Designing an antibody Fv against a GIN domain-containing adhesin

The starting design is an antibody Fv that sits across a helix and neighbouring loops of its target, an auto-transporter adhesin head GIN domain-containing protein from Bacteroidota. All structures and binding outcomes here are computed, not measured.

Target: MVVTTANIMLLASQGTNLVIDAETKSTAELINIAGAVGIAEGHLTIKNCGKKQFADLLSIKTVYPKNITFDFTEIKV

Starting design: VH: EVQLVESGGGLVQPGGSLRLSCAASGYTNINSRSHWVRQAPGKGLEWVARVRFSDGDTSYNQKFKGRFTLSVDNSKNTAYLQMNSLRAEDTAVYYCARARTQWWGQGTLVTVSS VL: DIQMTQSPSSLSASVGDRVTITCRSSQSLDDLDLNNQLHWYQQKPGKAPKLLIYTVSLLNSGVPSRFSGSGSGTDFTLTISSLQPEDFATYFCSQNNDYSQTFGQGTKVEIK

Folding the sequences together gives this model.
């Protein structure tokens, strides 16, 4: 089953904590998800952040800085 | 769907007390906050206080000088506003809101009158 | 405490007009250490406030794209690009942080 960004944001609006793969979403989509999670006081963990530019990570962070975790613990196999 | 339902409003004499309740459904994040915001007839919005469900941490508008106390019951997903030493100027519709005030109830009227 | 001042207190406009409401904070909200948030609410008579825009410029779910927010520092703006009949209401800005929330005094938007 493919979960759309709109469906993710609906889950966020209910206070759901989310883990999202950064490689599957644009920076604009991640900003929208971070906003929806933050206003509902959920928590967003973003994995696989290594390919995003630092400026993009800052843009995502500043939406709700206390409601986000960037996971840089990539496993290289 | 997130729904918030306030209850406990009514008519009370000056110096009296009321306890307002705000029960939530469709939203159960225990790290979230519950807020109370009031609106006197014909006036703007005034933030009263908030409480965090996970640990009961509270913050109050200093205007109320300790007359109001918030608490939560996590098992019922419900926040409470205990209002004591009520005055005529406390007459207002009291709204509860959840999270960063994204979700609002429809309000409960408190009338303080002789 | 951060004070929020809205302008104007009321305005009259016609359907299709572009409407702009401003909100000024007593202190800059750009201070990252305070994590201050600027929100806009719509309230119709007898109804609860409804969140329109949060974090200066992000639209809440279901809010039409004719609503937009902008600003920084102490000066913030809500814009309705083409006023519709359902937009006649009172609008409030607020500053939110972890400790408190303060509202502007409100702006009533009336039909001309």
């Amino acid at each position: 089953m493919v979960v759309t960004t709109a469906n993710i944001m609906l889950l966020a609006s209910q206070g759901t904590n989310l883990v999202i793969d950064a490689e599957t979403k644009s920076t604009a989509e991640l900003i929208n998800i971070a906003g929806a999670v933050g206003i509902a006081e959920g928590h967003l963990t973003i994995k696989n952040c290594g390919k995003k530019q630092f400026a993009d990570l800052l843009s995502i962070k500043t939406v709700y800085p206390k409601n986000i975790t960037f996971d840089f613990t990539e496993i290289k196999v | 769907e997130v729904q918030l339902v306030e209850s406990g409003g009514g008519l009370v004499q000056p110096g009296g007390s009321l306890r307002l309740s705000c029960a939530a459904s469709g939203y159960t994040n225990i790290n979230s906050r519950s807020h109370w915001v009031r609106q006197a007839p014909g006036k703007g919005l005034e933030w009263v206080a908030r409480v965090r469900f996970s640990d009961g941490d509270t913050s109050y508008n200093q205007k109320f000088k300790g007359r109001f106390t918030l608490s939560v019951d996590n098992s019922k997903n419900t926040a409470y506003l205990q209002m004591n030493s009520l005055r005529a100027e406390d007459t207002a519709v009291y709204y509860c809101a959840r999270a960063r005030t994204q979700w609002w109830g429809q309000g409960t009227l408190v009338t303080v009158s002789s | 405490d951060i004070q929020m001042t809205q302008s104007p207190s009321s305005l009259s406009a016609s359907v299709g007009d572009r409407v702009t409401i401003t909100c000024r904070s007593s202190q800059s909200l750009d201070d990252l250490d305070l994590n201050n948030q600027l929100h806009w609410y719509q309230q119709k008579p007898g109804k609860a406030p409804k969140l329109l825009i949060y974090t200066v410029s992000l639209l809440n779910s279901g809010v039409p794209s004719r609503f937009s927010g902008s600003g920084s520092g102490t000066d913030f703006t809500l814009t309705i690009s083409s006023l519709q009949p359902e937009d006649f209401a009172t609008y409030f800005c607020s500053q939110n942080n972890d400790y408190s929330q303060t509202f502007g005094q409100g702006t009533k938007v009336e039909i001309k």

Numbering is sequential along each chain. The target's helical Ile39 lies between heavy CDR-H3 and the light chain. Heavy CDR-H1 reaches target Gln14, Gly15 and Glu41, while the light chain meets target Tyr64 and Lys66. Each candidate is compared with the working design, the best so far.

1. What follows from heavy Q102F in CDR-H3 and light L58S in CDR-L2? Result: the candidate ranks lower. Heavy Phe102 extends glutamine's contact with target Ile39 to Ser13 and Ala40, but heavy Tyr27 slips off Gln14. Light Ser58 loses leucine's faint contact with target Gly35 and Val63. Touching more residues at one position does not guarantee a gain.

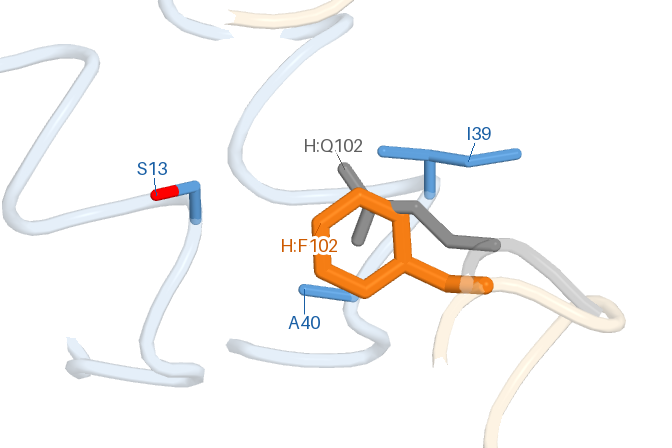
Heavy Q102F beside target Ser13, Ile39 and Ala40, with the old side chain gray, the new one orange and target residues blue. These views use one predicted model apiece and draw its polar contacts as dashes; only those that persist from model to model count as bonds in the text.

2. How do heavy Y27V and R33I, both in CDR-H1, fare? Result: binding is predicted to be worse. Heavy Val27 gives up tyrosine's hold on target Gln14, Gly15 and Ala40, probably because it is too short. Heavy Ile33 still touches target Glu41 but cannot form arginine's salt bridge.

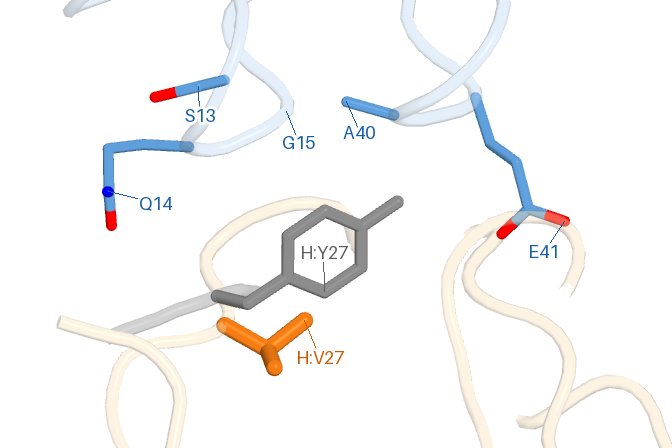
Heavy Y27V near target Gln14, Gly15 and Ala40.

3. What about light N35S in CDR-L1 with light D98L in CDR-L3? Result: this is expected to be a weaker binder. Light Ser35 drops asparagine's marginal contact with target Pro65 and Lys66. Light Leu98 rests against Lys66, but offers that charged residue a nonpolar neighbour in place of a salt bridge.

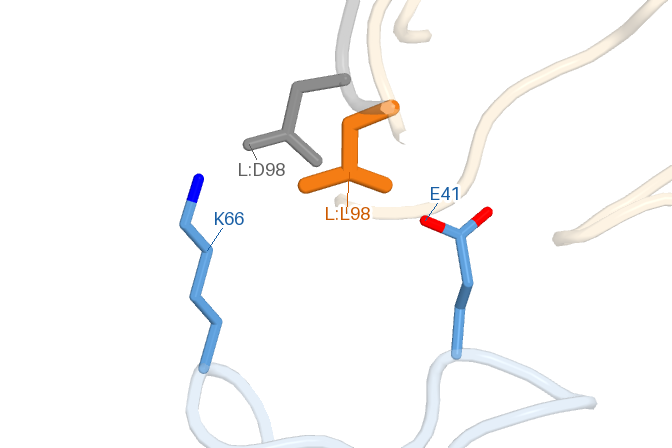
Light D98L with target Glu41 and Lys66.

4. Where do heavy A99I in CDR-H3 and light Y54Q in the framework lead? Result: the candidate ranks far lower. Heavy Ala99 normally fits against target Ala40 and Glu41, and light Tyr54 covers Gly35, Ile39 and Tyr64. Crowding or the lost ring could be responsible, but the model finds no reliable placement from which to judge.

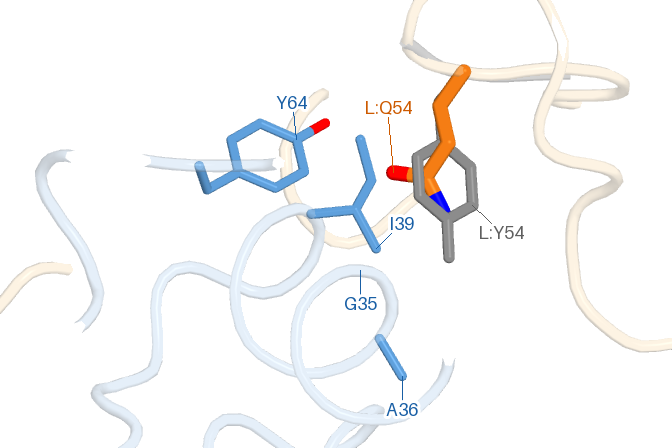
Light Y54Q, laid onto the earlier design's pose, near target Gly35, Ala36, Ile39 and Tyr64.

5. What happens with heavy Y27F and Q102L? Result: this candidate is predicted to bind better and becomes the working design. Heavy Phe27 keeps the ring against target Gln14, Gly15 and Ala40 without tyrosine's hydrogen bond. Heavy Leu102 reaches beyond Ile39 to Ser13 and Ala40, plausibly suiting this partly nonpolar patch. Phenylalanine reached the same residues in candidate 1, so shape or the accompanying change may explain the difference.

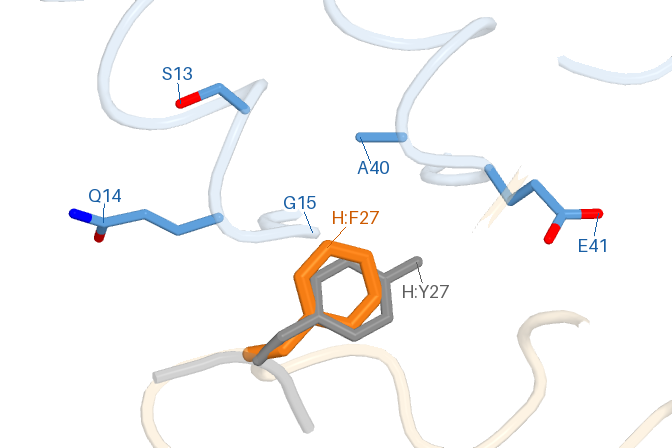
Heavy Y27F beside target Gln14, Gly15 and Ala40.

6. How do heavy N29W in CDR-H1 and heavy L102I compare? Result: the candidate is much less likely to bind, by the model. Heavy Trp29 touches target Gln14 and Gly15 but forfeits asparagine's hydrogen bond to the Glu41 backbone. Heavy Ile102, branching closer to its backbone than leucine, retains only Ile39.

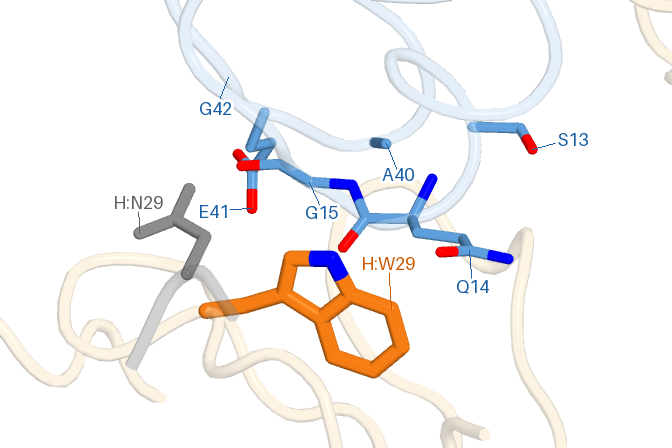
Heavy N29W near target Gln14, Gly15 and Glu41.

7. And heavy N29T with S32V, both in CDR-H1? Result: a weaker binder is expected. Heavy Val32 meets target Glu41 as serine did, while heavy Thr29 only grazes Gly15, Asn17 and Glu41. Both replacements for Asn29 lose its bond to the target backbone, suggesting that the amide matters.

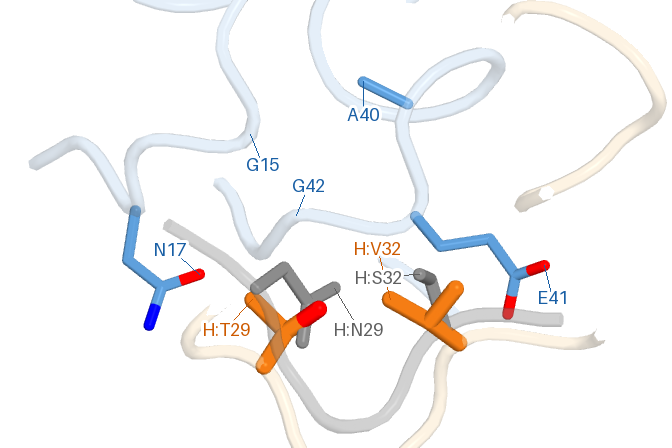
Heavy N29T and S32V near target Gly15, Asn17 and Glu41.

8. What comes of heavy T28F in CDR-H1 and heavy R100L in CDR-H3? Result: the pair ranks lower. Heavy Phe28 simply preserves threonine's backbone bond to target Gln14. Heavy Leu100 keeps a backbone bond to Ile39, but loses arginine's hydrogen bonds to Gly38 and Asn67 and its contact with Tyr64. Arginine's length and polar tip appear useful here.

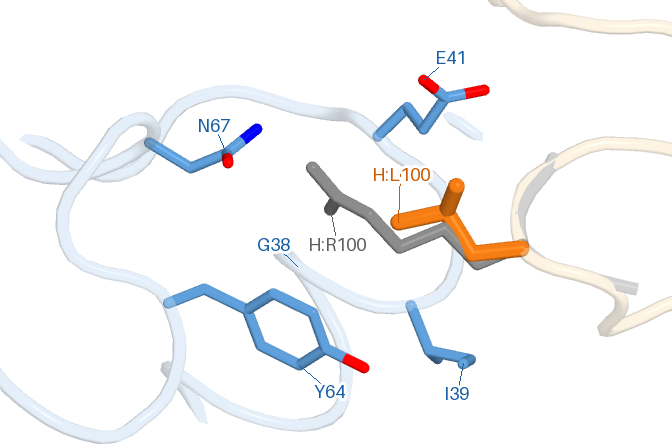
Heavy R100L among target Gly38, Ile39, Glu41, Tyr64 and Asn67.

9. How does the model judge heavy R33K with A99R? Result: it predicts far worse binding. Heavy Lys33 preserves the salt bridge to target Glu41. Heavy Arg99 adds hydrogen bonds to the Gln14 and Ala40 backbones, yet heavy Phe27 loses Ala40 and heavy Asn29 loses its close fit against Gly15. As in candidate 4, alanine's space may be too tight for more bulk.

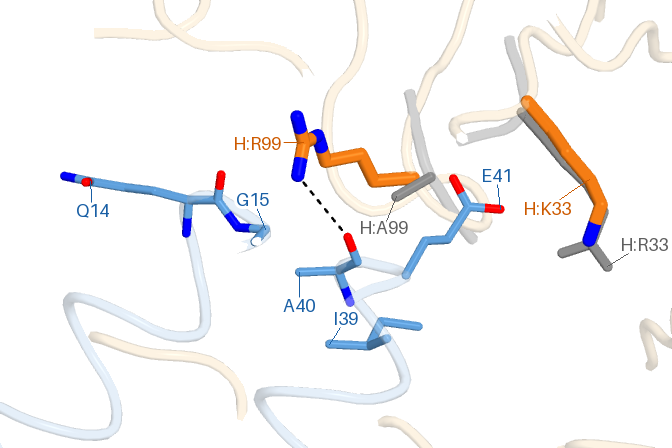
Heavy A99R and R33K near target Gln14, Ala40 and Glu41.

10. What of heavy F27Y together with light L58F? Result: this candidate ranks lower. Heavy Tyr27 trades close contact with target Ala40 for a hydrogen bond to its backbone. Light Phe58 settles against helical Ile31, Asn32 and Gly35, which leucine only brushed. These added contacts do not explain the decline.

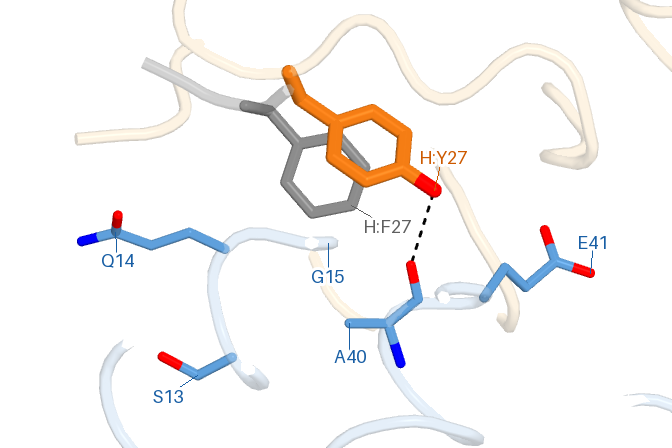
Heavy F27Y beside target Gln14, Gly15 and Ala40.

11. How do heavy F27P and R100M turn out? Result: the candidate is expected to be a much weaker binder. Heavy Pro27 holds only target Gln14, releasing Gly15 and Ala40. Heavy Met100 is long enough to reach Tyr64 but, like leucine, cannot supply arginine's hydrogen bonds to Gly38 and Asn67.

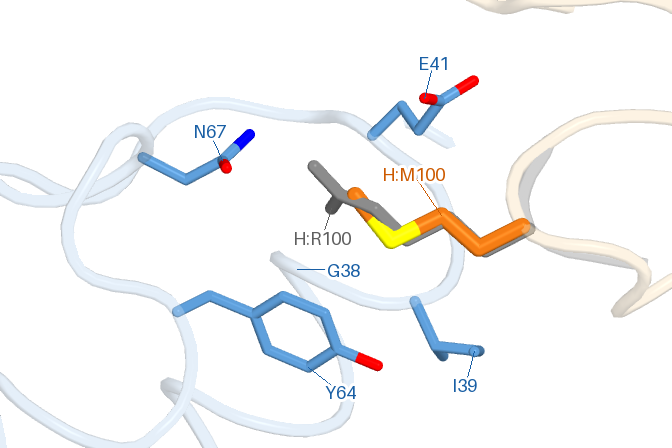
Heavy R100M among target Gly38, Ile39, Glu41, Tyr64 and Asn67.

12. What do light Y54F and D98N do? Result: the candidate ranks about the same and is not adopted. Light Phe54 still covers target Gly35, Ile39 and Tyr64 without tyrosine's bond to Ala36. Light Asn98 loses the Lys66 salt bridge. Both interactions seem dispensable, so that bridge alone may not explain candidate 3.

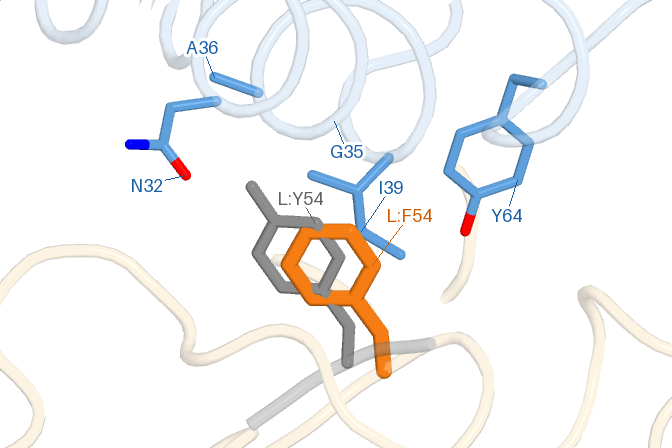
Light Y54F near target Gly35, Ala36, Ile39 and Tyr64.

13. What about heavy R33H with light T55I in CDR-L2? Result: the pair ranks higher, and both changes enter the working design. Heavy His33 replaces the salt bridge to target Glu41 with a hydrogen bond, so a polar partner apparently suffices. Light Ile55 extends threonine's contact with Tyr64 to Val63, a natural match for a nonpolar side chain. Either change could account for the gain.

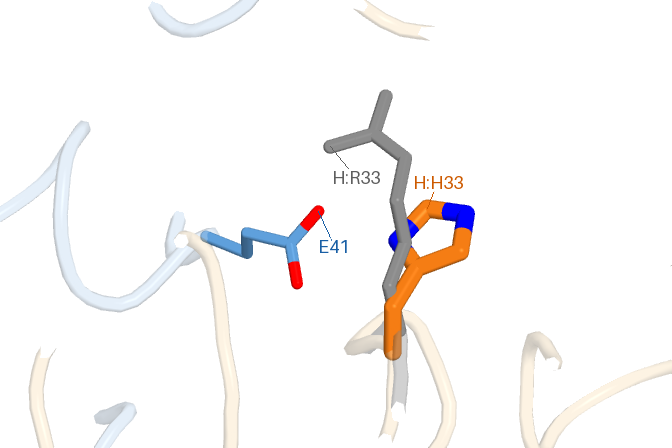
Heavy R33H beside target Glu41.

14. Where do heavy T28D and S32N leave things? Result: predicted binding is essentially unchanged, and the working design stays. Heavy Asp28 hydrogen-bonds to target Gln14 and Thr16, where threonine only skimmed Gln14. Heavy Asn32 keeps serine's Glu41 contact. Heavy Phe27 meanwhile loses Gln14 and Gly15, perhaps cancelling the benefit.

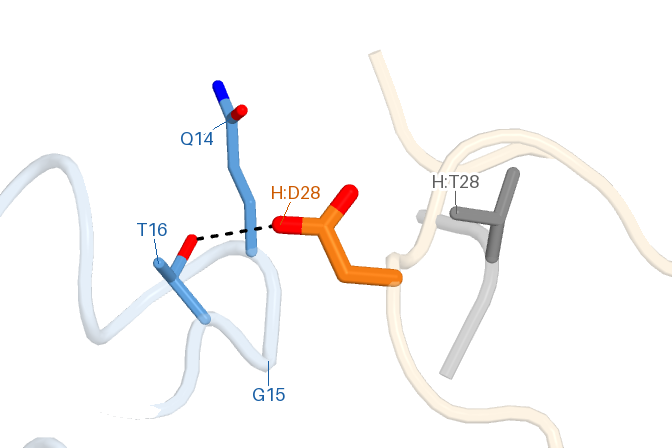
Heavy T28D near target Gln14, Gly15 and Thr16.

15. How does heavy F27Y fare alongside light Q37E in CDR-L1? Result: the candidate is less likely to bind, by the model. Light Glu37 turns a faint contact with target Tyr64 into a hydrogen bond. Heavy Tyr27 bonds to the Ala40 backbone, but its ring leaves Gln14 and Ala40. With candidates 5 and 10, this suggests a preference for phenylalanine, though that change is never tested alone.

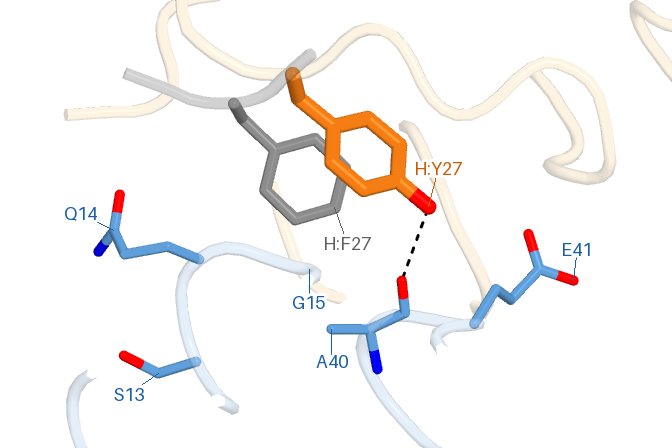
Heavy F27Y near target Gln14, Gly15 and Ala40.

16. What follows from heavy I30L in CDR-H1 and light I55F? Result: a stronger binder is expected, and both changes are kept. Heavy residue 30 makes no steady target contact before or after. Light Phe55 leaves target Val63, keeps Tyr64 and spreads over Gly35, Gly38 and Ile39. Glycines leave a helix face open to a flat ring, making this the likelier source of the gain.

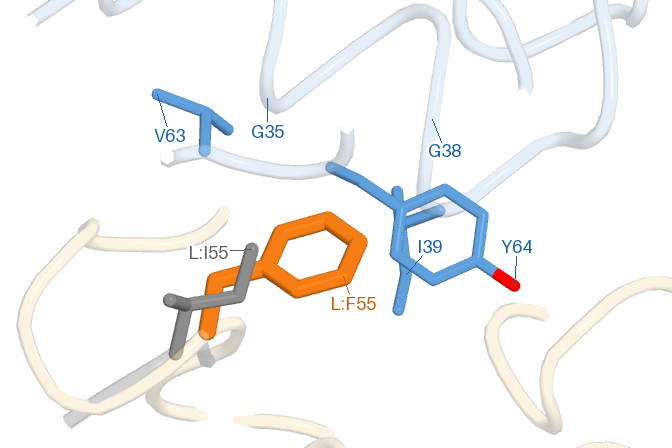
Light I55F against target Gly35, Gly38, Ile39, Val63 and Tyr64.

Candidate 16 is the best overall, ranking far higher than the start, with a confidently predicted interface. It carries heavy Y27F, I30L, R33H and Q102L, and light T55F.

Final design: VH: EVQLVESGGGLVQPGGSLRLSCAASGFTNLNSHSHWVRQAPGKGLEWVARVRFSDGDTSYNQKFKGRFTLSVDNSKNTAYLQMNSLRAEDTAVYYCARARTLWWGQGTLVTVSS VL: DIQMTQSPSSLSASVGDRVTITCRSSQSLDDLDLNNQLHWYQQKPGKAPKLLIYFVSLLNSGVPSRFSGSGSGTDFTLTISSLQPEDFATYFCSQNNDYSQTFGQGTKVEIK

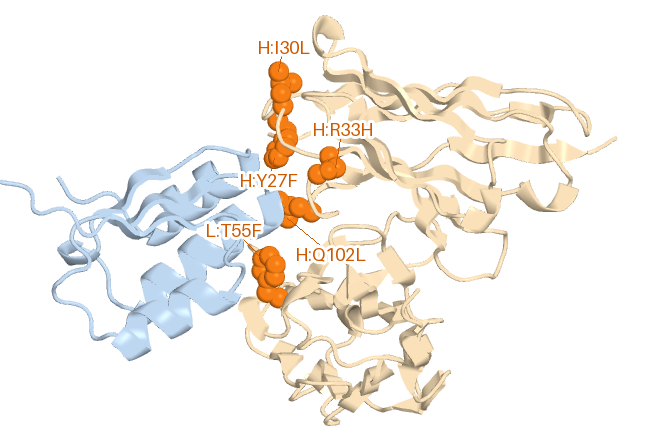
The final complex, with the target pale blue, the binder pale orange and side chains that differ from the start as orange spheres.

What does this target want? Since the changes come in pairs, preferences at single positions remain inferences. The predictions favor nonpolar cover for the helix around target Ile39: aromatic rings at light 54 and 55, and leucine at heavy 102. They also favor phenylalanine at heavy 27, lying across target Gln14, Gly15 and Ala40.

Around that core, they favor well-placed polar groups: heavy Asn29 for the target's loop backbone, heavy His33 for Glu41, and heavy Arg100 for Gly38 and Asn67. The salt bridge from light Asp98 appears optional. The predictions argue against enlarging heavy Ala99, removing the ring at heavy 27 or light 54, and replacing heavy Arg100 with a nonpolar side chain.